# Fitting a Minibinder to a TonB C-Terminal Domain, Round by Round

The target is a TonB C-terminal domain-containing protein from the bacterium *Hymenobacter*. In well-studied bacteria, TonB proteins help power uptake through the outer membrane. The binder is a 77-residue minibinder. All structures and binding outcomes here are computed estimates, not measurements, and only experiments could confirm them.

Target sequence: MPYYLACCLSLLPFTVVAQRGTSAKATGQKPVVYAWVQHMPTYPKGGKRGALLYLAQHVRLPEEVKTGRVDGLVFVEFVVSEKGQVQAPRVQKGLSPATNAEALRVIQSLPNWLPGREKEVPVAVSMTLPVTFSREPYKLPKNVEDLSGIPEQ

Starting binder sequence: DKYKEYRKKMREYFNDFLKENPLSKKKRKRAEDIFDVYFDLLEELEKGKKPDKVFPDKDKTFKSLFNQMKFQMEFVV

Computed backbone of the complex, before any changes:
């Protein structure tokens, strides 16, 4: 794993396999990840609003957040596979090392989604969601569906 | 150039959003971060920086990005 290569190339040797996963070179597989499809992946419990609420309910606030020293959003890019599995989360826009690590953990903990579809075929789709890090209580938007699992205070 | 028009639409929306919504310093930072993320995603689409990703229609992709940004802005207010 060449640590000094900060450029766009993936790192080797395991990362060589990951980079090749975007080509036809591997065992007849050609993994394609869509940036957008007509039928985007759907979180089964209230769609994107339900996913954001799940993240708010399950996020573990680092001490720096509880004391108010850090407040903000961590944006995580991930893939919803053709089977609906959350895969390959990465921090797209970070806040701090501790919040970044927790954002990756809580995104990876999401239950399976309904997969995205292109012409009725399930496909892998790239998605971005924010994870909120604040000592202030999470406020629900008006159009959030009933989410009976929301913790009080 | 379609991408110049797309960028103009995003900026106009964001400027109007800030005018219509007096935000605390914290909330303004969140709105700016949301805008920056979706603006960067639009640039990635323009430049084709993720060749393993499929972009089936520029207008539909932009509308989806723009609607996603607007959706996230609702969580700021």
């Amino acid at each position: 794993m060449p640590y000094y290569l900060a450029c766009c190339l993936s790192l080797l040797p395991f990362t060589v396999v990951a980079q090749r996963g975007t080509s036809a070179k591997a065992t007849g597989q050609k993994p394609v990840v869509y940036a957008w499809v007509q039928h985007m992946p759907t979180y089964p419990k209230g769609g994107k609003r339900g996913a954001l609420l799940y993240l708010a309910q399950h996020v573990r606030l680092p001490e720096e957040v509880k004391t108010g020293r850090v407040d903000g959003l961590v944006f995580v890019e991930f893939v919803v596979s053709e089977k609906g599995q959350v895969q390959a989360p990465r921090v797209q826009k970070g806040l701090s090392p501790a919040t970044n690590a927790e954002a990756l953990r809580v995104i990876q903990s999401l239950p399976n989604w309904l997969p995205g579809r292109e012409k009725e075929v399930p496909v892998a789709v790239s998605m971005t969601l924010p994870v909120t890090f604040s000592r202030e209580p999470y406020k629900l938007p008006k159009n959030v569906e009933d989410l009976s699992g929301i913790p009080e205070q | 150039d379609k991408y110049k028009e797309y960028r103009k639409k995003m900026r106009e929306y964001f400027n109007d959003f800030l005018k219509e919504n007096p935000l605390s310093k914290k909330k303004r930072k969140r709105a700016e971060d949301i805008f920056d993320v979706y603006f960067d995603l639009l640039e990635e689409l323009e430049k084709g920086k993720k060749p393993d990703k499929v972009f089936p229609d520029k207008d539909k992709t932009f509308k989806s990005l723009f609607n996603q940004m607007k959706f996230q802005m609702e969580f700021v207010v």

The target's site mixes several surfaces. One edge is a strand region with Leu73, Phe75 and Lys93, bordered by the acidic Asp71. A loop running from Val32 to Trp36 forms a second area, with Glu77 and Ser126 nearby. A third area combines the helix residues Lys48, Arg49 and Leu52 with Pro130, Tyr138 and Pro141.

The starting binder meets the strand edge with its second helix, through Lys26, Arg30, Asp33, Ile34 and Val37. Its loop residues Lys53 to Pro56 lie along the target's Val32 to Trp36 stretch. Its third helix brings Phe71, Gln72 and Phe75 to the third area.

Each round makes two substitutions in the parent, the best design so far. A variant becomes the new parent only if it is predicted to bind better.

## Round 1: Arg30 to Ile and Leu41 to His

Both substitutions fall on the binder's second helix, and together they make a far poorer predicted binder, so the parent stays. In the parent, Arg30 forms a salt bridge with the target's Asp71, hydrogen-bonds to Ser134 and rests against Leu73. Ile30 keeps only the Leu73 contact. His41 gains a hydrogen bond to the target's Gln92, and the binder's Lys26 picks up a salt bridge with Asp71. A likely reason for the drop is that isoleucine has no charge to pair with Asp71, though the two changes are not separated.

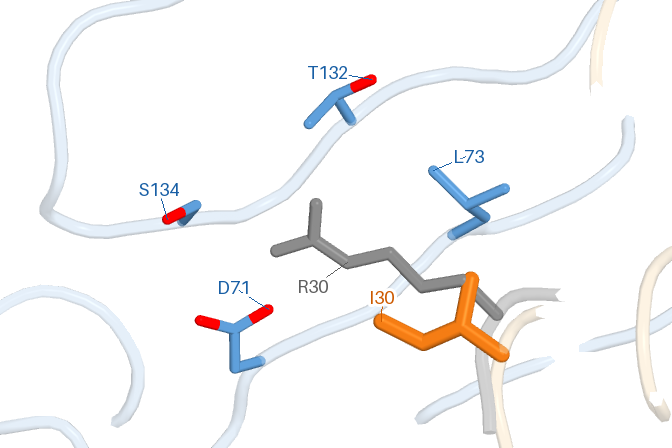
Arg30 to Ile near the target's Asp71, Leu73 and Ser134, with the old side chain in gray, the new one in orange and target residues in blue. In every panel, a dashed line is a polar contact in that particular model; some don't hold up in repeat predictions, and the text doesn't count them.

## Round 2: Asp33 to Leu and Gln68 to His

This pair, one change on helix 2 and one on helix 3, is predicted to be strongly deleterious, and the parent is kept. Asp33 sits against the target's Phe75 and Lys93; Leu33 holds on to Lys93 but loses Phe75. Nearby, the binder's Arg30 loses Leu73 and Ile34 loses Phe75. His68, by contrast, keeps the hydrogen bond to the target's Lys48 and adds contact with it. The loss may reflect the removal of a negative charge beside the positive Lys93, but the pairing leaves this open.

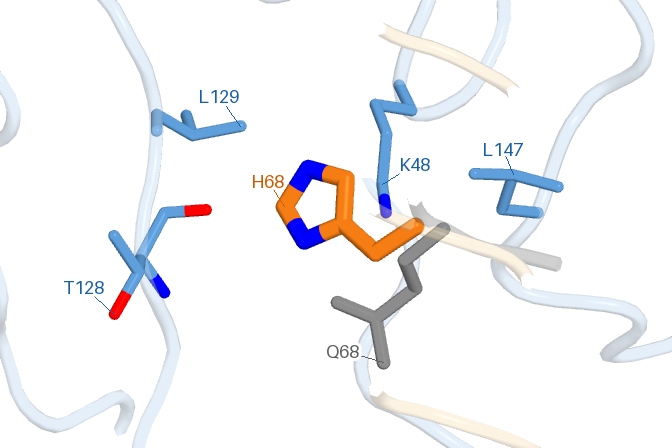
Gln68 to His beside the target's Lys48 and Thr128.

## Round 3: Lys26 to Ile and Ser64 to Ile

With isoleucine at both positions, the design underperforms its parent in silico and is set aside. Lys26, on helix 2, lies against the target's Asp71, whereas Ile26 only grazes it. On helix 3, Ile64 keeps the contact of Ser64 with the target's Trp36 and adds Met40. Extra greasy contact at position 64 therefore does not rescue the pair. One plausible cost is swapping a positive side chain for a neutral one next to an acidic residue.

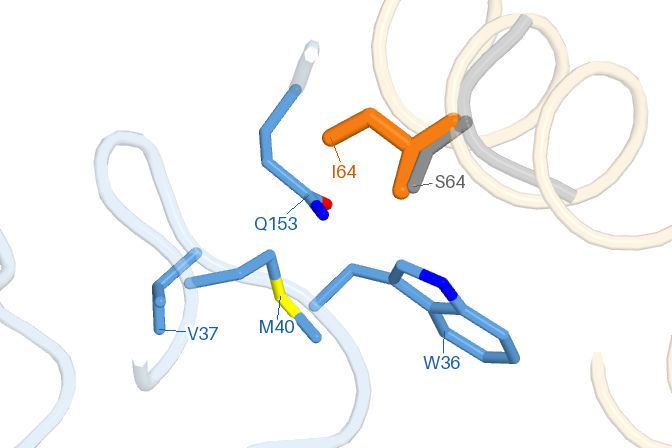
Ser64 to Ile facing the target's Trp36 and Met40.

## Round 4: Lys26 to Tyr and Arg30 to Tyr

The modelled interaction gets weaker with these two tyrosines on helix 2, so the parent remains. Tyr26 has only marginal contact with the target's Asp71. Tyr30 does better, with a hydrogen bond to Asp71 and contact with Gly72 and Leu73, but the salt bridge and the hydrogen bond to Ser134 are gone. The binder's Asp33 and Asp36 both gain salt bridges with the target's Lys93, while Asp52 loses its backbone hydrogen bond with Val33. Tyrosine is neutral, which probably makes it a weaker partner for Asp71 than the original basic residues.

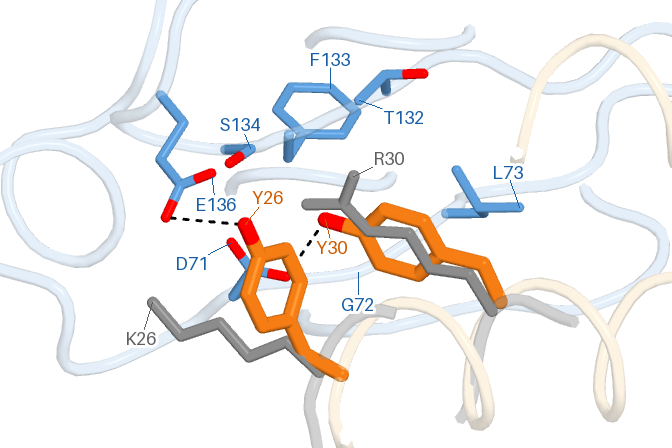
Lys26 to Tyr and Arg30 to Tyr around the target's Asp71, Leu73 and Ser134.

## Round 5: Asp36 to Ser and Tyr38 to Asp

In silico, this helix 2 pair falls far behind the parent, which carries on. The local contacts do not account for so large a drop: Asp36 and Tyr38 have only slight contact with the target's Lys93 and Thr128, and Ser36 even gains a hydrogen bond to Lys93. Asp38 has no lasting contact. The binder also shifts in its pose and loses the backbone hydrogen bond between its Asp52 and the target's Val33, so the problem may lie beyond the two edited positions.

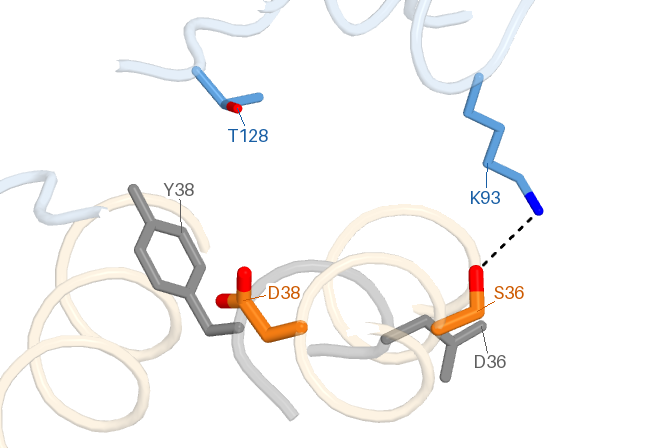
Asp36 to Ser and Tyr38 to Asp near the target's Lys93 and Thr128.

## Round 6: Arg30 to Ser and Val54 to Leu

Combining these changes on helix 2 and the loop gives a poorer predicted binder, and the parent is retained. Leu54 reproduces everything Val54 does: contact with the target's Val32 and Tyr34, and backbone hydrogen bonds with Val33 and Ala35. Ser30 still touches Leu73 but loses the salt bridge with Asp71 and the hydrogen bond to Ser134. The binder's Lys26 forms a new salt bridge with Asp71, apparently without making up the difference. The contacts point towards the missing charge at position 30, although position 54 cannot be cleared outright.

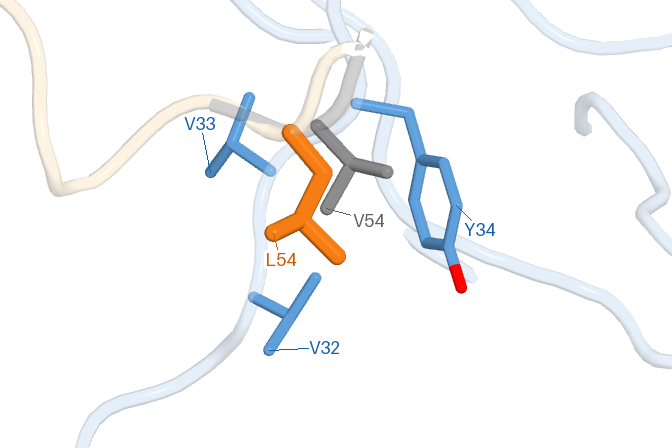
Val54 to Leu against the target's Val32, Val33 and Tyr34.

## Round 7: Lys60 to Leu and Phe75 to Trp

These helix 3 substitutions are predicted to be highly deleterious together, so nothing is carried forward. Leu60 gives up the target's Trp36 for Gln38. Trp75 keeps Tyr138 and Pro141, loses Leu52, and gains Arg49 and Leu147. The binder's Leu65 and Gln68 now reach Trp36 as well. The contact pattern is rearranged rather than emptied, so it does not clearly explain the result; tryptophan's greater bulk may simply suit this pocket less well than phenylalanine.

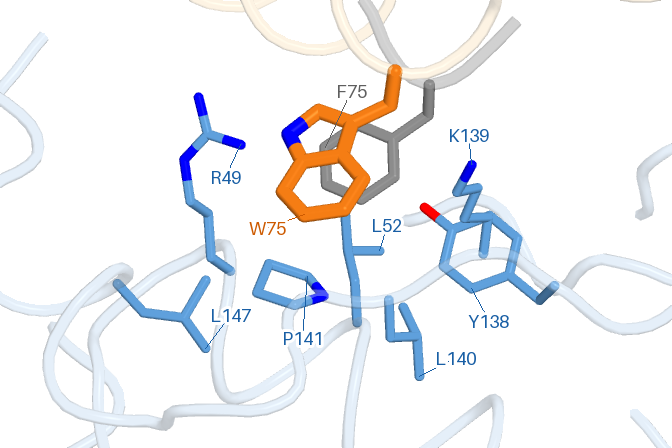
Phe75 to Trp among the target's Arg49, Leu52, Tyr138 and Pro141.

## Round 8: Glu44 to Lys and Pro56 to Leu

Here the variant is a better predicted binder than its parent, and both substitutions are carried forward. Position 44, on helix 2, has no steady target contact before or after. In the loop, Pro56 rests against the target's Trp36, while Leu56 turns to Tyr34 and Glu118. The gain comes despite the loss of the backbone hydrogen bond between the binder's Asp52 and the target's Val33. Leucine's longer, more flexible nonpolar side chain may reach Tyr34 more readily, but a contribution from Lys44 cannot be excluded.

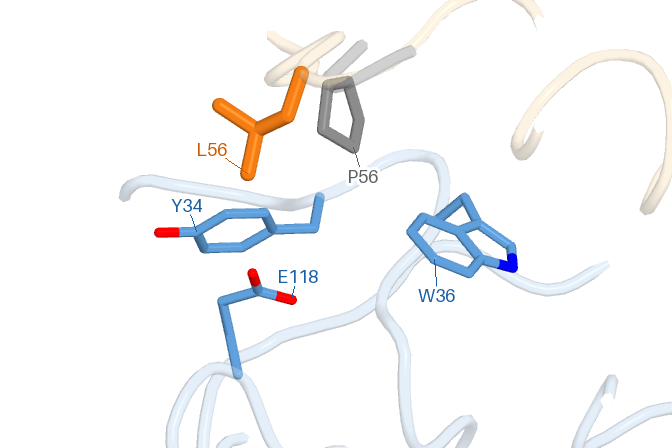
Pro56 to Leu near the target's Tyr34, Trp36 and Glu118.

## Round 9: Lys60 to Met and Gln68 to Arg

On the new parent, this helix 3 pair is a far poorer predicted binder, and the parent stands. Lys60 normally lies against the target's Trp36, and Gln68 has light contact with Lys48 and Thr128. The variant yields no reliable bound arrangement, so there are no new contacts to interpret. Arg68 would place a positive charge close to the positive Lys48, which may contribute, but the loss of Lys60 is an equally open possibility.

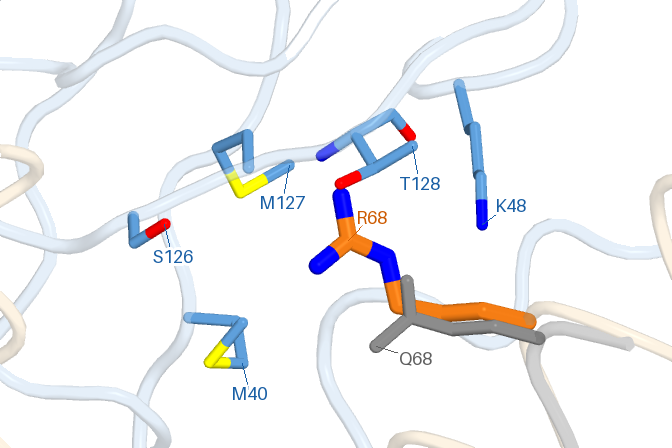
Gln68 to Arg, laid onto the earlier design's pose, near the target's Lys48 and Thr128.

## Round 10: Val37 to Thr and Gln68 to Thr

Threonine at both positions underperforms the parent by a wide margin in silico, and the parent is unchanged. On helix 2, Val37 sits against the target's Phe75 and Lys93; on helix 3, Gln68 makes only light contact. Again the model settles on no trustworthy placement, so the contacts cannot say what fails. Threonine is close to valine in size but more polar, which may suit the greasy surface of Phe75 less well.

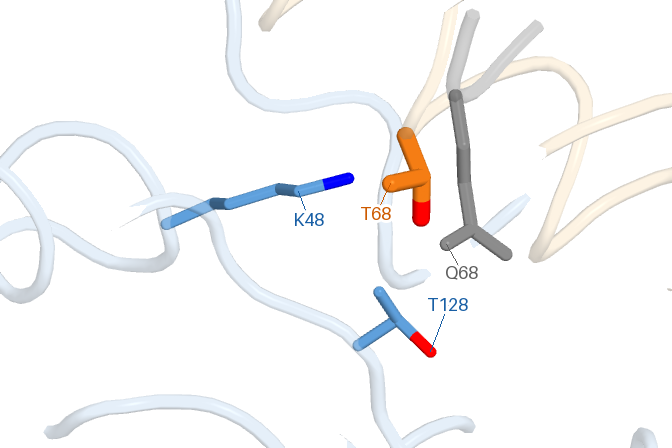
Gln68 to Thr, laid onto the earlier design's pose, near the target's Lys48 and Thr128.

## Round 11: Leu45 to Glu and Phe75 to Glu

Two glutamates, one on helix 2 and one on helix 3, weaken the modelled interaction severely, so the parent is kept. Phe75 contacts the target's Leu52, Leu140 and Pro141. Glu75 retains Pro141 and forms a salt bridge with Arg49, but loses both leucines. Glu45 leaves the target's Ala35 for Phe14, the pose shifts, and the binder's Lys50 loses its salt bridge with Glu77. A charged side chain is probably a poor replacement for an aromatic ring beside nonpolar residues, even with Arg49 in reach.

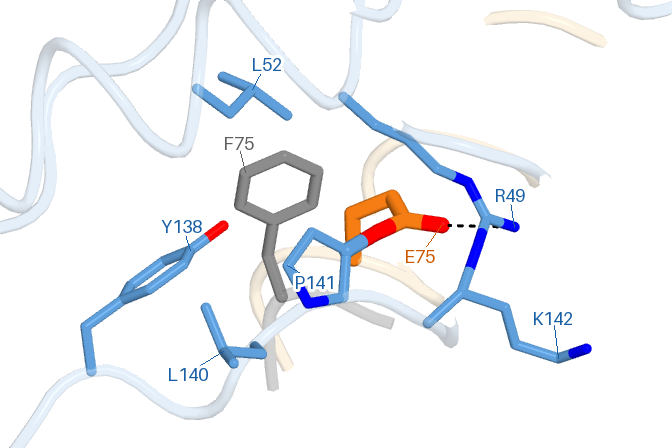
Phe75 to Glu near the target's Arg49, Leu52, Leu140 and Pro141.

## Round 12: Leu45 to Tyr and Gln72 to His

This pair outperforms the parent in silico, and the design with Tyr45 and His72 becomes the new parent. Tyr45, on helix 2, keeps the contact with the target's Ala35. His72, on helix 3, keeps Pro130 and adds Leu52. Some outlying contacts disappear, including those from the binder's Asn67 to Leu147 and Glu74 to Val144. The histidine ring may cover the nonpolar Leu52 and Pro130 better than glutamine does, though Tyr45 could share in the gain.

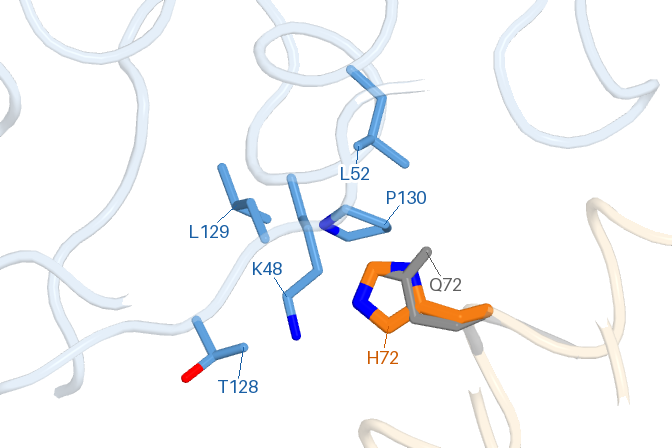
Gln72 to His beside the target's Leu52 and Pro130.

## Round 13: Asp57 to Glu and Phe71 to Asn

Changing the loop and helix 3 together is predicted to be strongly deleterious, leaving the parent in place. Asp57 rests against the target's Trp36, but Glu57 finds no steady partner. Phe71 covers Lys48, Arg49 and Leu52, whereas Asn71 has only faint contact with Leu147. The binder also adopts a different pose. Asparagine is smaller and more polar than phenylalanine, so it probably cannot replace that broad nonpolar contact.

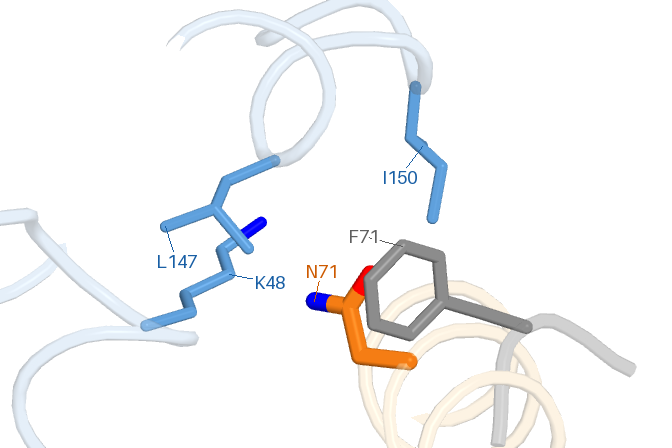
Phe71 to Asn, with the old binder laid onto the new pose, near the target's Lys48 and Leu147.

## Round 14: Ser64 to Thr and His72 to Glu

These helix 3 substitutions are predicted to be neutral overall, and the parent is not replaced. Thr64 gains a hydrogen bond to the target's Trp36 and fuller contact with it. Glu72 loses Leu52 but keeps Pro130 and forms a salt bridge with Lys48. The pose shifts a little as well, with the binder's Lys26 now pairing with Glu136. At position 72, the new charge pairing may roughly offset the lost nonpolar contact.

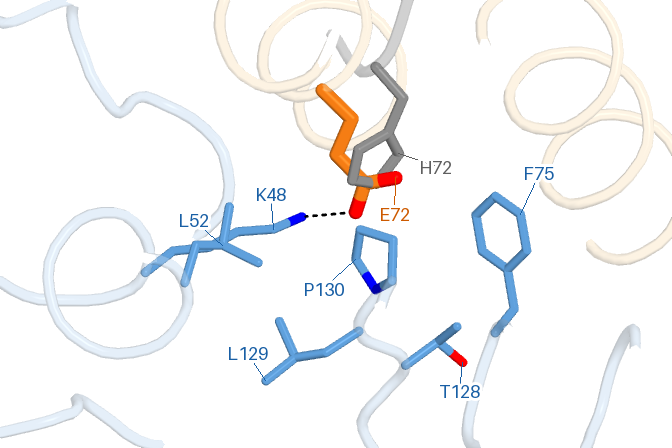
His72 to Glu near the target's Lys48, Leu52 and Pro130.

## Round 15: Tyr38 to Met and Lys53 to Met

Predicted binding is essentially unchanged by the two methionines, so the parent stays. Met38, on helix 2, has no steady contact, and Tyr38 had little to lose. In the loop, Lys53 forms a salt bridge with the target's Glu77 and touches Val33 and Ser126. Met53 gives up that charge pairing but gains Tyr34 and Ala35 while keeping Ser126. Elsewhere, the binder's His72 and Phe75 lose Leu52. Added nonpolar contact may compensate for the missing salt bridge.

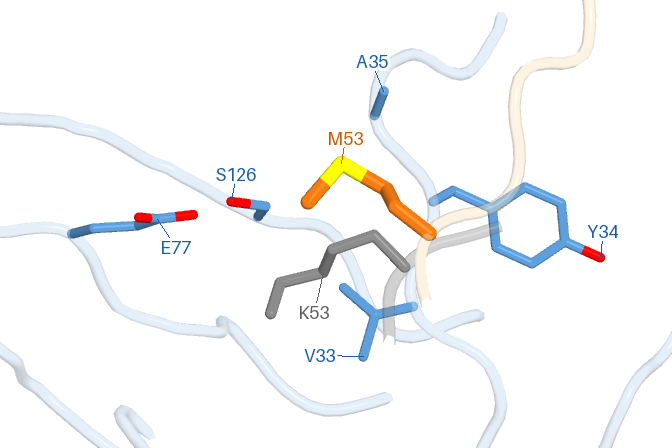
Lys53 to Met near the target's Tyr34, Ala35, Glu77 and Ser126.

## Round 16: Asp57 to Asn and Phe71 to Pro

The result is a much poorer predicted binder, and the parent is retained. Asn57 loses the target's Trp36, and Pro71 keeps only a trace of the Lys48 contact that Phe71 made alongside Arg49 and Leu52. The pose shifts, and the binder's Leu56 loses both Tyr34 and Glu118. Proline is generally disfavored inside a helix, so it may disturb helix 3 as well as removing the aromatic ring.

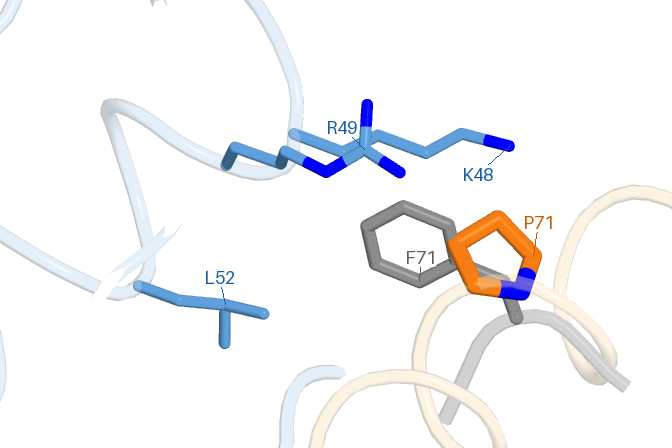
Phe71 to Pro near the target's Lys48, Arg49 and Leu52.

## Round 17: Leu41 to Phe and His72 to Asn

With these changes on helices 2 and 3, the modelled interaction becomes weaker, and the parent holds. Phe41 keeps the target's Gln92 and adds Thr128, so it shows no local loss. Asn72 keeps Pro130 but loses Leu52. Glu72 also gave up Leu52, yet it gained a salt bridge with Lys48; neutral asparagine has no such compensation, which may explain the difference.

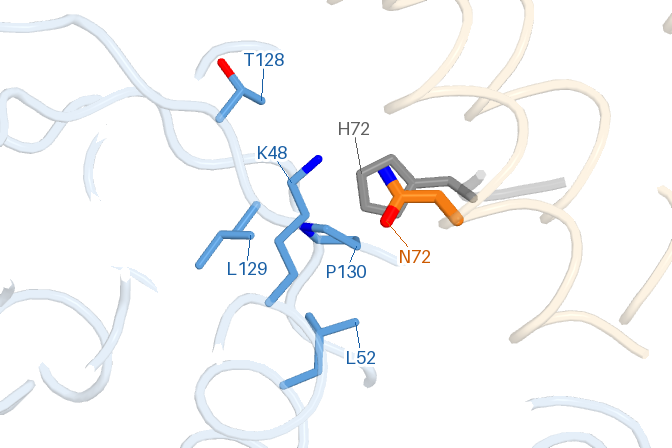
His72 to Asn near the target's Leu52 and Pro130.

## The final design

The best predicted binder is the parent from round 12. It differs from the start by Glu44 to Lys, Leu45 to Tyr, Pro56 to Leu and Gln72 to His, and its modelled interface is confident.

Final binder sequence: DKYKEYRKKMREYFNDFLKENPLSKKKRKRAEDIFDVYFDLLEKYEKGKKPDKVFLDKDKTFKSLFNQMKFHMEFVV

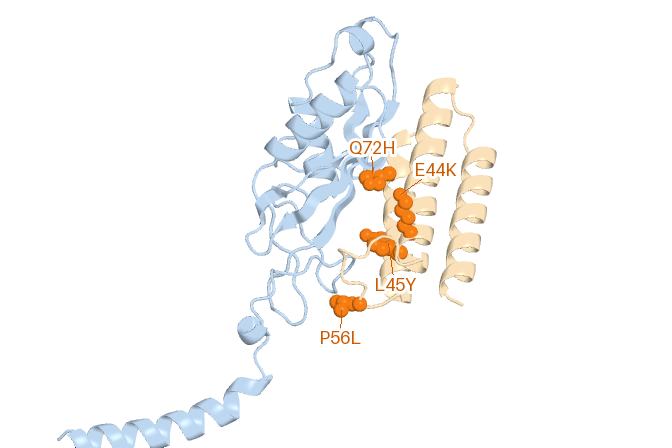
The whole final complex, with the target in pale blue, the binder in pale orange and the substituted side chains as orange spheres.

## What this target wants from a binder

On helix 2, the predictions favor a basic side chain at position 30, facing the target's Asp71. Isoleucine, tyrosine and serine all lose the salt bridge there, and every design carrying them scores worse, always with a second change present. Lysine at 26 looks useful for the same acidic patch. Keeping Asp33 near Lys93 and a nonpolar Val37 against Phe75 also seems prudent, on thinner evidence.

In the loop, leucine at 56 is favored, in contact with Tyr34 and Glu118, though it arrived together with Lys44. Position 53 seems tolerant: lysine pairs with Glu77, while methionine relies on nonpolar contact. Asp57 is best left alone for now, since both replacements lose Trp36, but each was tested alongside a damaging change at Phe71 or a shared effect with it.

On helix 3, the predictions favor phenylalanine at 71 and 75, against the surface around Arg49 and Leu52. Polar, charged or helix-disrupting replacements are best avoided, and even tryptophan at 75 appears in a much weaker design. Position 72 favors histidine over Leu52 and Pro130, with glutamate a possible alternative through Lys48. Changes at Lys60 and Gln68 appear only in strongly weakened pairs, so they carry risk without a proven cause.

The broad lesson is to match each patch: positive charge towards Asp71, nonpolar or aromatic surface towards Leu52 and its neighbors, and caution wherever two changes were never separated.